# Reading a Binding Site: A Minibinder on a Helix-Turn-Helix Protein

The most distinctive residue of this site is a tryptophan near the very start of the target chain: a large, flat aromatic side chain that offers a binder both a greasy face and a polar N–H. The target is a DNA-binding helix-turn-helix protein from Enterobacterales, and the binder is a minibinder of 65 residues. Everything below, structures and outcomes alike, is computed by a structure prediction model; no experiment has checked it.

Target sequence: MWISHLLTLCKIIIKEGIMIPKRLKYARISNGYTQEQLAELVGIQGANSSSRLSSYEVGRTEPPFSLVVKIANLLDYPEYYFYTIDDDLASDLLEMHRNRTNPTKNKFYSSVIEEKKLSKKVDEAKRLAIEIIDCLNK

Starting binder sequence: SKKSEKRRKRLIKFSKILLKIKVLLFDGNPKSRKKALKMARELLKEVDEFPELRKITIDIIKHYG

Structure prediction before any mutation:
Amino acid sequence: MWISHLLTLCKIIIKEGIMIPKRLKYARISNGYTQEQLAELVGIQGANSSSRLSSYEVGRTEPPFSLVVKIANLLDYPEYYFYTIDDDLASDLLEMHRNRTNPTKNKFYSSVIEEKKLSKKVDEAKRLAIEIIDCLNK
Amino acid sequence: SKKSEKRRKRLIKFSKILLKIKVLLFDGNPKSRKKALKMARELLKEVDEFPELRKITIDIIKHYG
Repeated sequence: MWISHLLTLCKIIIKEGIMIPKRLKYARISNGYTQEQLAELVGIQGANSSSRLSSYEVGRTEPPFSLVVKIANLLDYPEYYFYTIDDDLASDLLEMHRNRTNPTKNKFYSSVIEEKKLSKKVDEAKRLAIEIIDCLNK
Repeated sequence: SKKSEKRRKRLIKFSKILLKIKVLLFDGNPKSRKKALKMARELLKEVDEFPELRKITIDIIKHYG
């Protein structure tokens, strides 16, 4: 139940919301990457790849969700962090994500392990579906 | 449409409230649990329009109440 609730809420927020530029900037800087380095690692191609990432960080353009997923996976951030405007909630969500596998800090440890196995399969299927949706929206 | 946009904003608002509730429950201390349950009971009064969110809210109240 715990993970299925999170998947439902995250789907709604990501689909219906917009990416919050300062979350992307904070996550990049916190992990020690320049814009150029991050762009290279997540596969933003072209001579102006750092300029495109800069545009996302200042809110000039909206990144495709598939790119946000790649960044989230690379940085080990939850995807919904990037769609959360409330600073305190975003910080709390990040902390919860970081402690998701720690049995001392996660009272749902046994339930989380079983849901984590299912969640990995669902994440792969969802990633493929989102790439199709992004392609169809061009 | 303006009707569809108002519904979308409410959907996002309530989803974020439920995320806050789940963060409070994850903390696990009695004060946070009490606050989470209070928030869930208030939210239950407003989520009839959204069956998925209503189900999550009820599940929380049943499990932690």

The tryptophan is W2 of the target. Beyond it runs a mostly nonpolar strip (L6, L9, I12, I13, L89, L93), edged by the acidic residues E16, D86 and D92, with F108 on a nearby loop. In the starting design, the binder's helix 1 lies along this strip, and its K22, L25 and F26 all meet W2. Helix 3 adds I56, which rests on the target's H5, T8 and L9. Each mutant below is built on the best design so far, called the incumbent.

## 1. V23F

V23 sits on the binder's helix 1, where it contacts the target's D92 and L93. The mutation swaps a compact nonpolar side chain for a large aromatic one.

All told, the V23F mutant is predicted to bind the target more weakly, so the starting design remains the incumbent. The model finds no dependable placement for F23. Phenylalanine is nonpolar too, so its extra size is the likelier problem.

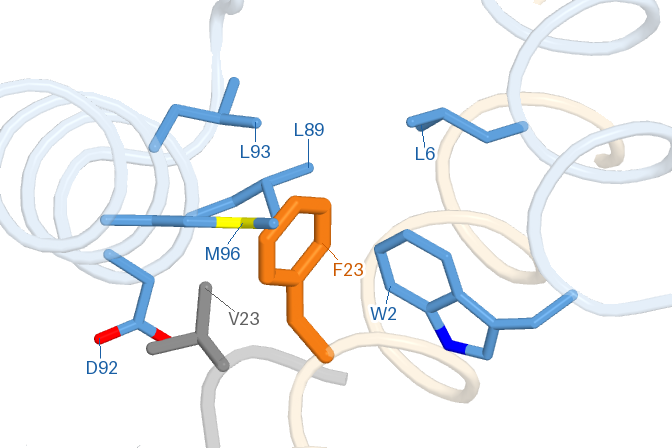
Close-up of V23F, with the old side chain in gray, the new one in orange and the target's W2, L6, L89, D92, L93 and M96 in blue. The close-ups each come from a single predicted structure, whose polar contacts are dashed; the text goes by what most predictions agree on, which may be fewer bonds.

## 2. S15T

S15, also on helix 1, rests against the target's I13. Threonine keeps the hydroxyl and adds a methyl group.

S15T is likely beneficial for binding, relative to the incumbent, by a clear predicted margin, and it becomes the new incumbent. T15 now reaches the target's L9 and I12 as well as I13. Nearby, the binder's L11 gains contact with the target's E16 and K16 gains L89, while K22 loses L6. The added methyl probably suits these nonpolar neighbors.

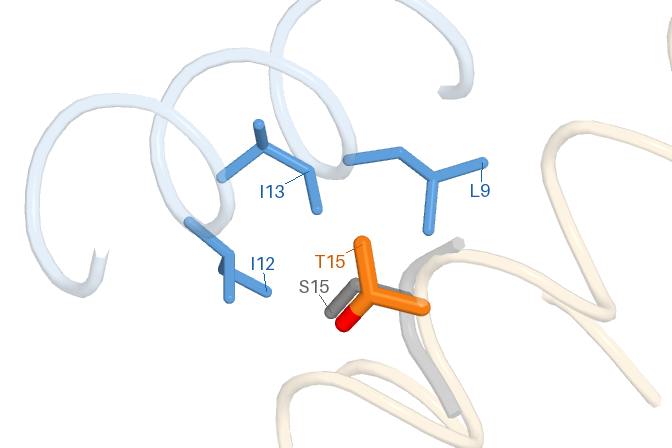
Close-up of S15T beside the target's L9, I12 and I13.

## 3. L53W

L53 is on helix 3 and only grazes the target's L9 and I12. The mutation puts the largest natural side chain there.

The predicted affinity flag for L53W is down, and far down; the incumbent stays. W53 has no reliable position in the model. A likely reason is bulk: there may be no room here for a side chain this size.

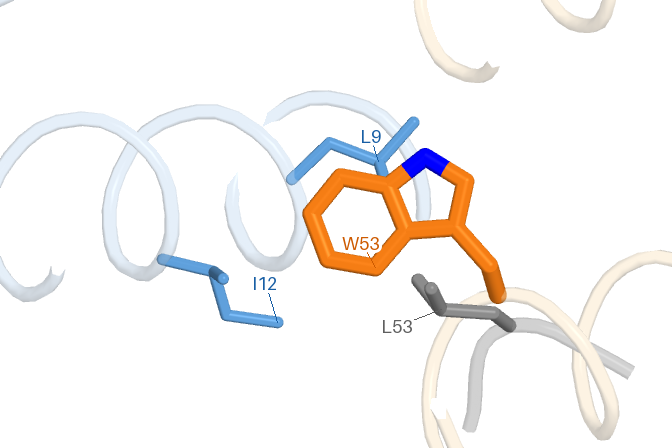
Close-up of L53W beside the target's L9 and I12.

## 4. L18F + F26W

Two helix 1 residues change together. L18 packs against the target's L9, while F26 touches W2, M96, N99, N106 and F108.

Per the model, L18F + F26W probably lowers affinity for the target, and by a large amount, so the incumbent is unchanged. Neither new side chain is placed with confidence. Both are bulkier than what they replace, so crowding is plausible, but the pair can't show which mutation does the harm.

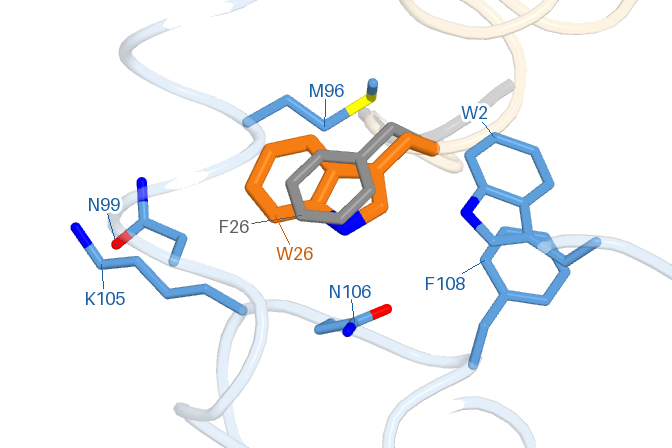
Close-up of F26W, laid onto the earlier design's pose, with the target's W2, M96, N99, K105, N106 and F108.

## 5. K2N

K2 lies near the start of helix 1 and makes no lasting contact with the target. Asparagine is shorter and uncharged.

Judged against the incumbent, K2N is predicted to confer diminished binding, and it is not carried forward. N2 makes no lasting contact either, so the contacts don't explain the loss.

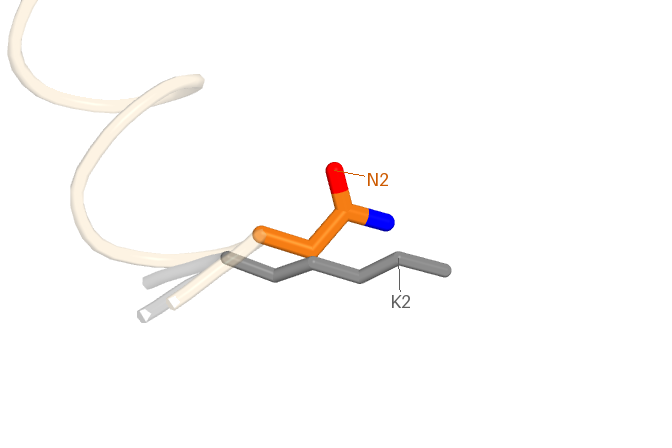
Close-up of K2N, where no target residue is close enough to be drawn.

## 6. G28Y

G28 sits in the loop after helix 1, just grazing the target's K107. Tyrosine gives this bare position a large aromatic side chain.

What G28Y does to predicted binding is weaken it, and severely; the incumbent stays. Y28 does settle against K107, but elsewhere the binder's K16 loses L89 and F26 loses N99. The new bulk probably disturbs its surroundings more than its own contact repays.

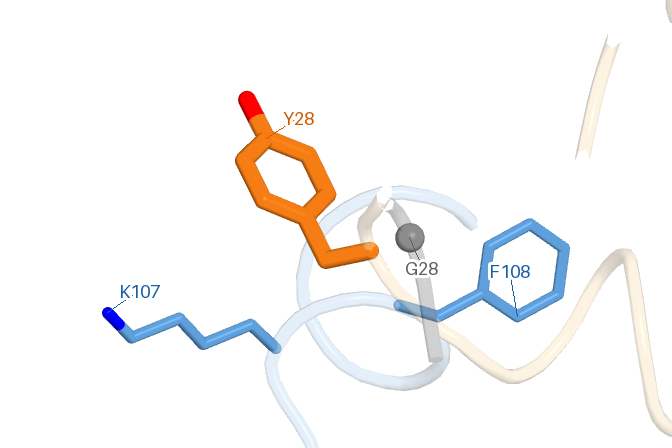
Close-up of G28Y beside the target's K107 and F108.

## 7. L19N

L19 is in the middle of helix 1, surrounded by the target's L9, I13, L89 and L93. Asparagine is close to leucine in size but polar.

All told, the L19N mutant is predicted to bind the target far more weakly, and the incumbent holds. The model can't settle N19 in the interface. A polar amide is likely a poor match for such nonpolar surroundings.

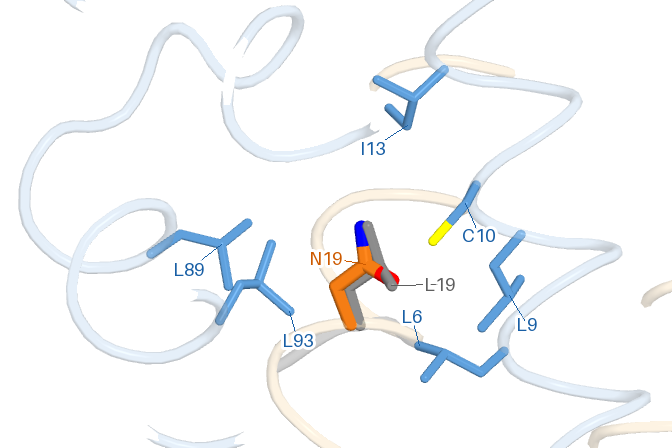
Close-up of L19N, laid onto the earlier design's pose, with the target's L6, L9, C10, I13, L89 and L93.

## 8. L25N

L25, toward the end of helix 1, packs against the target's W2. The mutation again trades leucine for asparagine.

Relative to the incumbent, L25N is likely detrimental to binding, a clear predicted loss, so it is dropped. N25 only brushes W2, and at a distance the binder's R8 no longer packs against the target's E16. The polar side chain is probably a weaker partner for tryptophan's greasy surface.

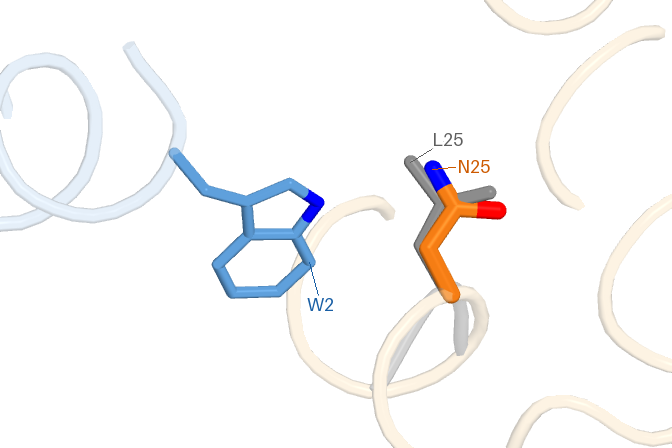
Close-up of L25N beside the target's W2, with the old binder laid onto the new pose.

## 9. I56L

I56 is helix 3's main foothold, resting on the target's H5, T8 and L9. Leucine has the same atoms in a different branching pattern.

The affinity flag for I56L is predicted down, by a wide margin, and the incumbent stays. L56 has no trustworthy placement. Since size and greasiness barely change, the shape of the side chain is the likely issue.

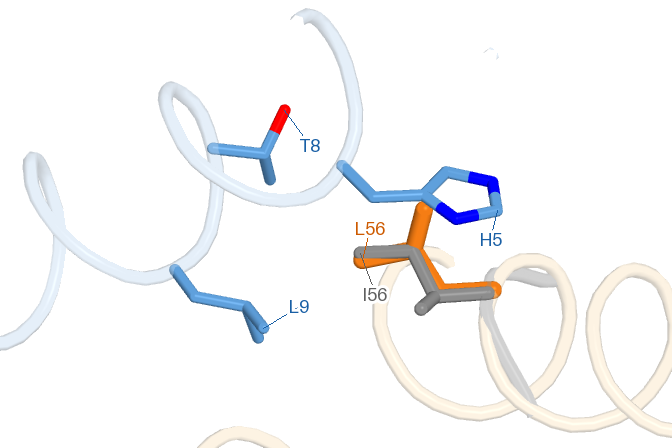
Close-up of I56L, laid onto the earlier design's pose, with the target's H5, T8 and L9.

## 10. R8A

R8, early in helix 1, packs on the target's E16, and its side chain hydrogen-bonds to that residue's backbone. Alanine removes both the charge and the reach.

Per the model, R8A probably lowers affinity for the target substantially, so R8 stays in the incumbent. A8 holds nothing, and the whole pose shifts. The binder's R7 forms a salt bridge with the target's E16, but binder residue I12 leaves E16 for D86, and T15 trades L9 and I12 for L89. The replacement salt bridge apparently doesn't make up for losing R8's anchor.

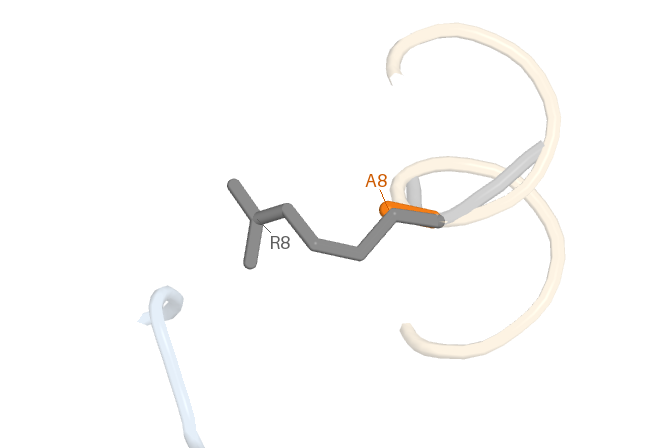
Close-up of R8A, with the old binder laid onto the new pose and no target residue close enough to be drawn.

## 11. E52D + I56L

Two helix 3 residues change here. E52 packs against the target's T8, and I56 holds H5, T8 and L9 as before. Aspartate keeps glutamate's charge on a shorter side chain.

Judged against the incumbent, E52D + I56L is predicted to confer much diminished binding, and it goes no further. Neither D52 nor L56 is confidently placed. I56L alone already brings a large predicted loss, so what E52D contributes remains unknown.

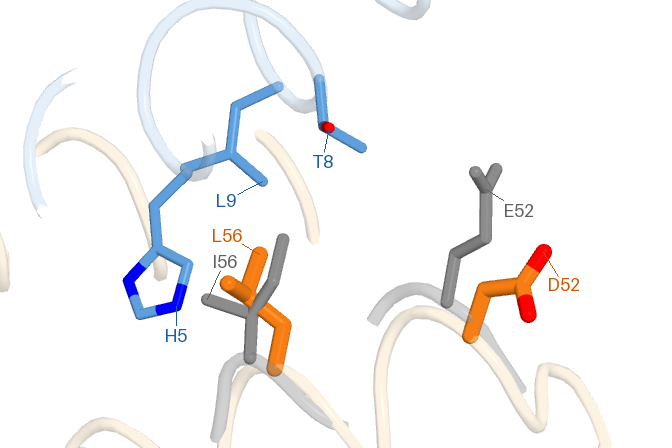
Close-up of E52D + I56L, laid onto the earlier design's pose, with the target's H5, T8 and L9.

## 12. K22L + D27R

Both positions are on helix 1. K22 packs on the target's W2 and hydrogen-bonds to H5; D27 has no lasting contact. One mutation removes a charge, and the other reverses one.

What K22L + D27R does to predicted binding is strengthen it, by a large margin, and the double mutant becomes the incumbent. L22 now packs among H5, L6, L9 and F108, while R27 forms salt bridges with the target's D92 and E95. The binder's L25 moves from W2 to F108. F26 also leaves W2, gaining K105 and a backbone-to-backbone hydrogen bond with K107. Both changes plausibly suit their surroundings, one nonpolar and one acidic, but the pair doesn't divide the credit.

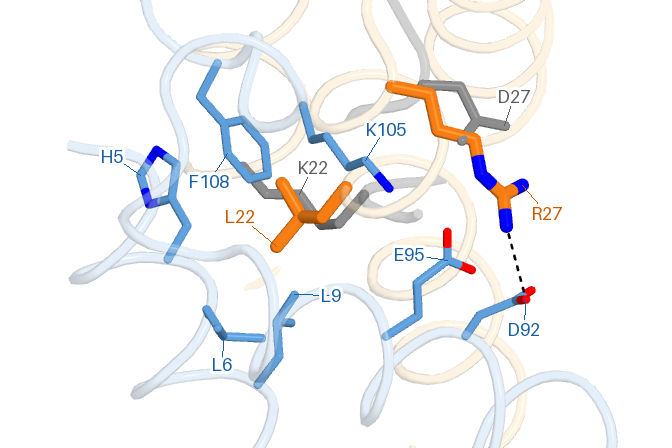
Close-up of K22L + D27R with the target's H5, L6, L9, D92, E95, K105 and F108.

## 13. L22K

This mutation tests position 22 alone, with R27 kept in place. L22 packs on the target's H5, L6, L9 and F108; lysine brings back the charge.

All told, the L22K mutant is predicted to bind the target more weakly, so L22 stays. K22 returns to W2 and its hydrogen bond with H5. L25 and F26 swing back to W2 too, and F26 gives up K105 and K107. A charged side chain is probably less at home than leucine beside L6 and L9.

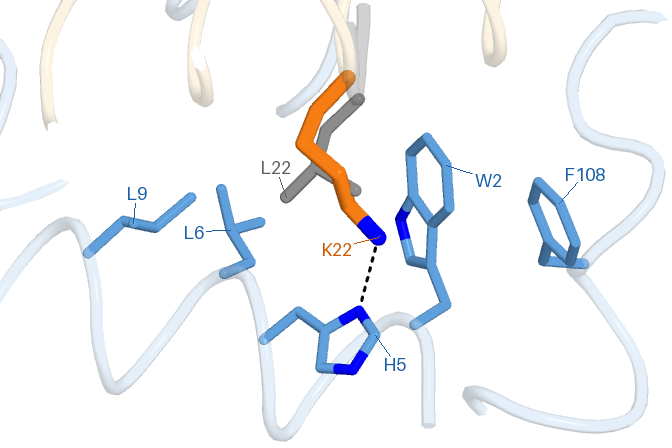
Close-up of L22K with the target's W2, H5, L6, L9 and F108.

## 14. R33K

R33, on helix 2, hydrogen-bonds to the target's S110. Lysine keeps the positive charge but changes the group that carries it.

Relative to the incumbent, R33K is likely neutral for binding, and the incumbent is kept. K33 makes no lasting contact with the target, which suggests that the bond to S110 adds little to the prediction.

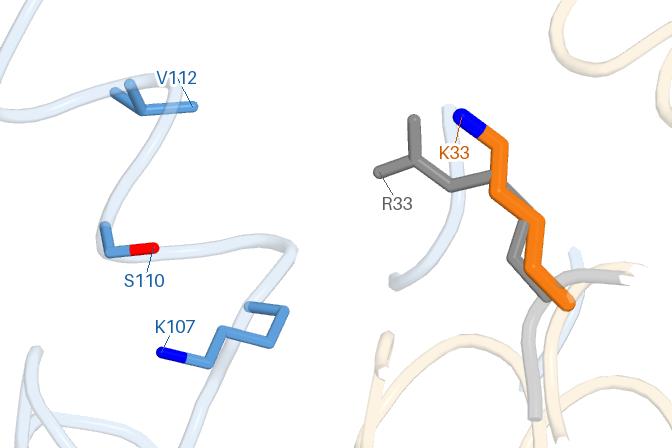
Close-up of R33K with the target's K107, S110 and V112.

## 15. V23T

Position 23 comes up again. V23 now packs on the target's D92, and threonine is nearly the same size but carries a hydroxyl.

The predicted affinity flag for V23T is down, and steeply; V23 remains. T23 contacts both D92 and M96, and the binder's K20 gains a salt bridge with D92. However, L22 and L25 lose F108, and F26 loses N99. With size almost unchanged, the added polarity is the likelier cause.

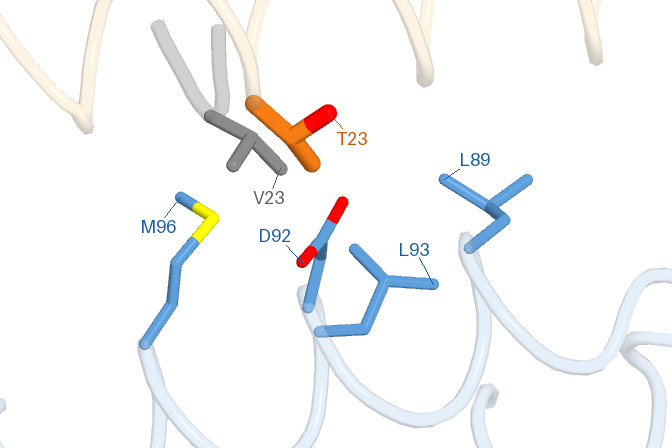
Close-up of V23T with the target's L89, D92, L93 and M96.

## 16. L22A

L22 still packs on the target's H5, L6, L9 and F108. Alanine is nonpolar as well, but much smaller.

Per the model, L22A probably lowers affinity for the target, a clear loss, and the incumbent stands. A22 touches only W2. The binder's L25, I60 and Y64 all turn to W2 as well, Y64 through a hydrogen bond. Alanine is likely too small to fill leucine's place.

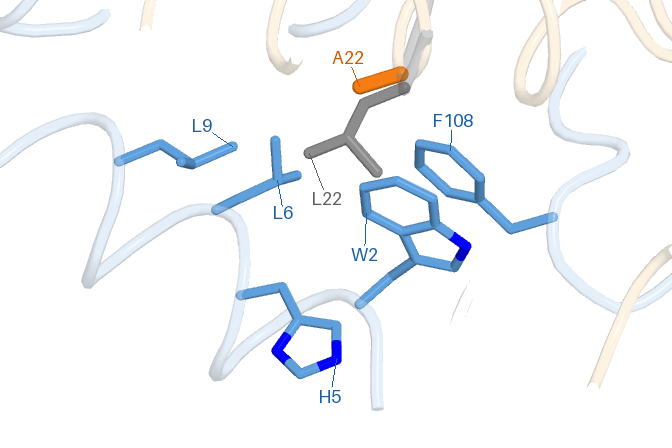
Close-up of L22A with the target's W2, H5, L6, L9 and F108.

## 17. L22F

The same leucine, with the same contacts, now gives way to a large aromatic side chain.

Judged against the incumbent, L22F is predicted to confer no real change in binding, and L22 is retained. F22 keeps H5, L9 and F108, and exchanges L6 for W2. Its bulk and nonpolar character probably let it stand in for leucine.

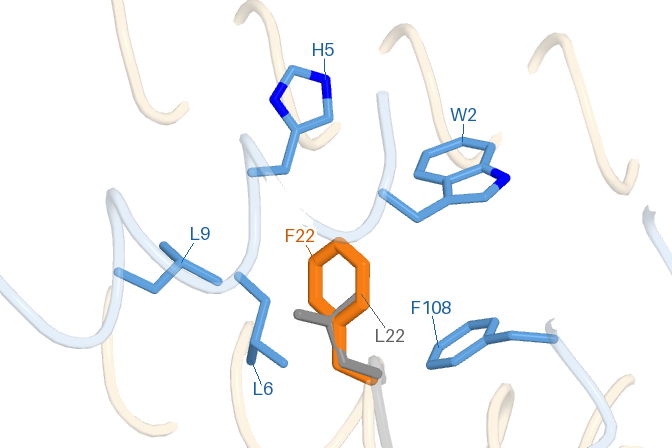
Close-up of L22F with the target's W2, H5, L6, L9 and F108.

## 18. K16E

The binder's K16, on helix 1, packs on the target's D86 and forms a salt bridge with it. Glutamate reverses the charge, next to an acidic residue.

What K16E does to predicted binding is strengthen it, clearly, and it becomes the incumbent. The binder's new E16 packs on T84, I85 and L89, and its side chain hydrogen-bonds to the backbone of I85 and D86. K20 now packs on D86. L22 gains W2, including a hydrogen bond from its own backbone, though L22 and L25 both lose F108. The new backbone hydrogen bonds likely compensate for the lost salt bridge.

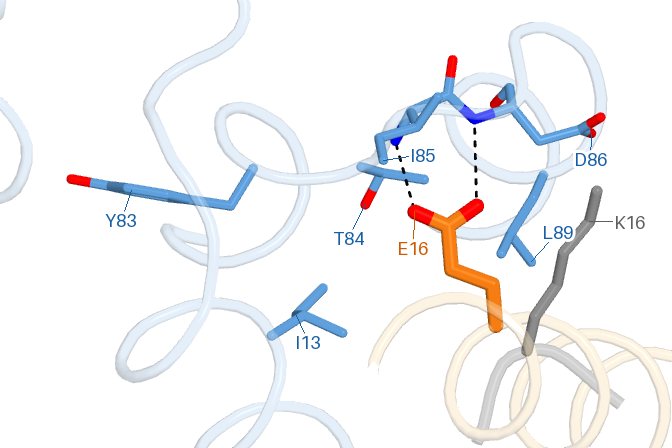
Close-up of K16E with the target's I13, Y83, T84, I85, D86 and L89.

## The final design

The best design carries S15T, K16E, K22L and D27R, and is predicted to bind far more strongly than the starting binder.

Final binder sequence: SKKSEKRRKRLIKFTEILLKILVLLFRGNPKSRKKALKMARELLKEVDEFPELRKITIDIIKHYG

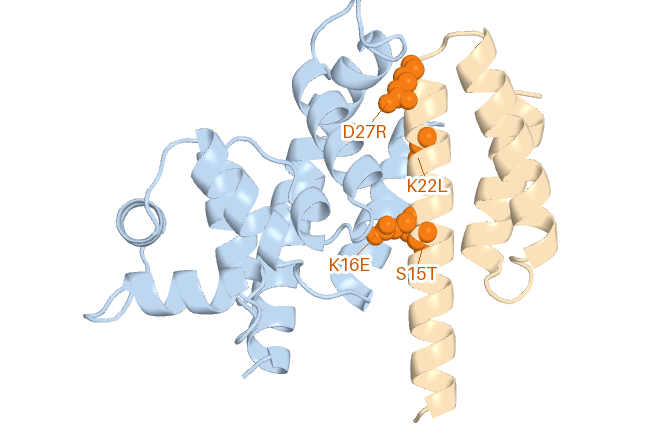
The whole final complex, target in pale blue and binder in pale orange, with the side chains that differ from the start as orange spheres.

## What this target wants from a binder

The predictions favor a helix that lays a nonpolar face along the target's strip. Position 19 needs a greasy side chain, not asparagine. Position 22 wants one that is also large: leucine and phenylalanine serve about equally, while lysine and alanine fall short. Position 23 favors valine, compact and nonpolar, over phenylalanine or threonine. At 25, leucine is preferred to asparagine against W2, and at 15 threonine is preferred to serine.

Around that strip, polar groups pay when they find partners. R8 anchors at the target's E16, and glutamate at binder position 16 reaches the backbone near D86. Arginine at 27 plausibly helps by facing D92, though it is never tested apart from K22L.

On helix 3, the predictions favor isoleucine at 56, even over leucine. They also advise against tryptophan at 53 and tyrosine at 28. Position 33 tolerates lysine or arginine. The preference for K2 over asparagine is unexplained, and the separate effects of L18F, F26W and E52D remain open.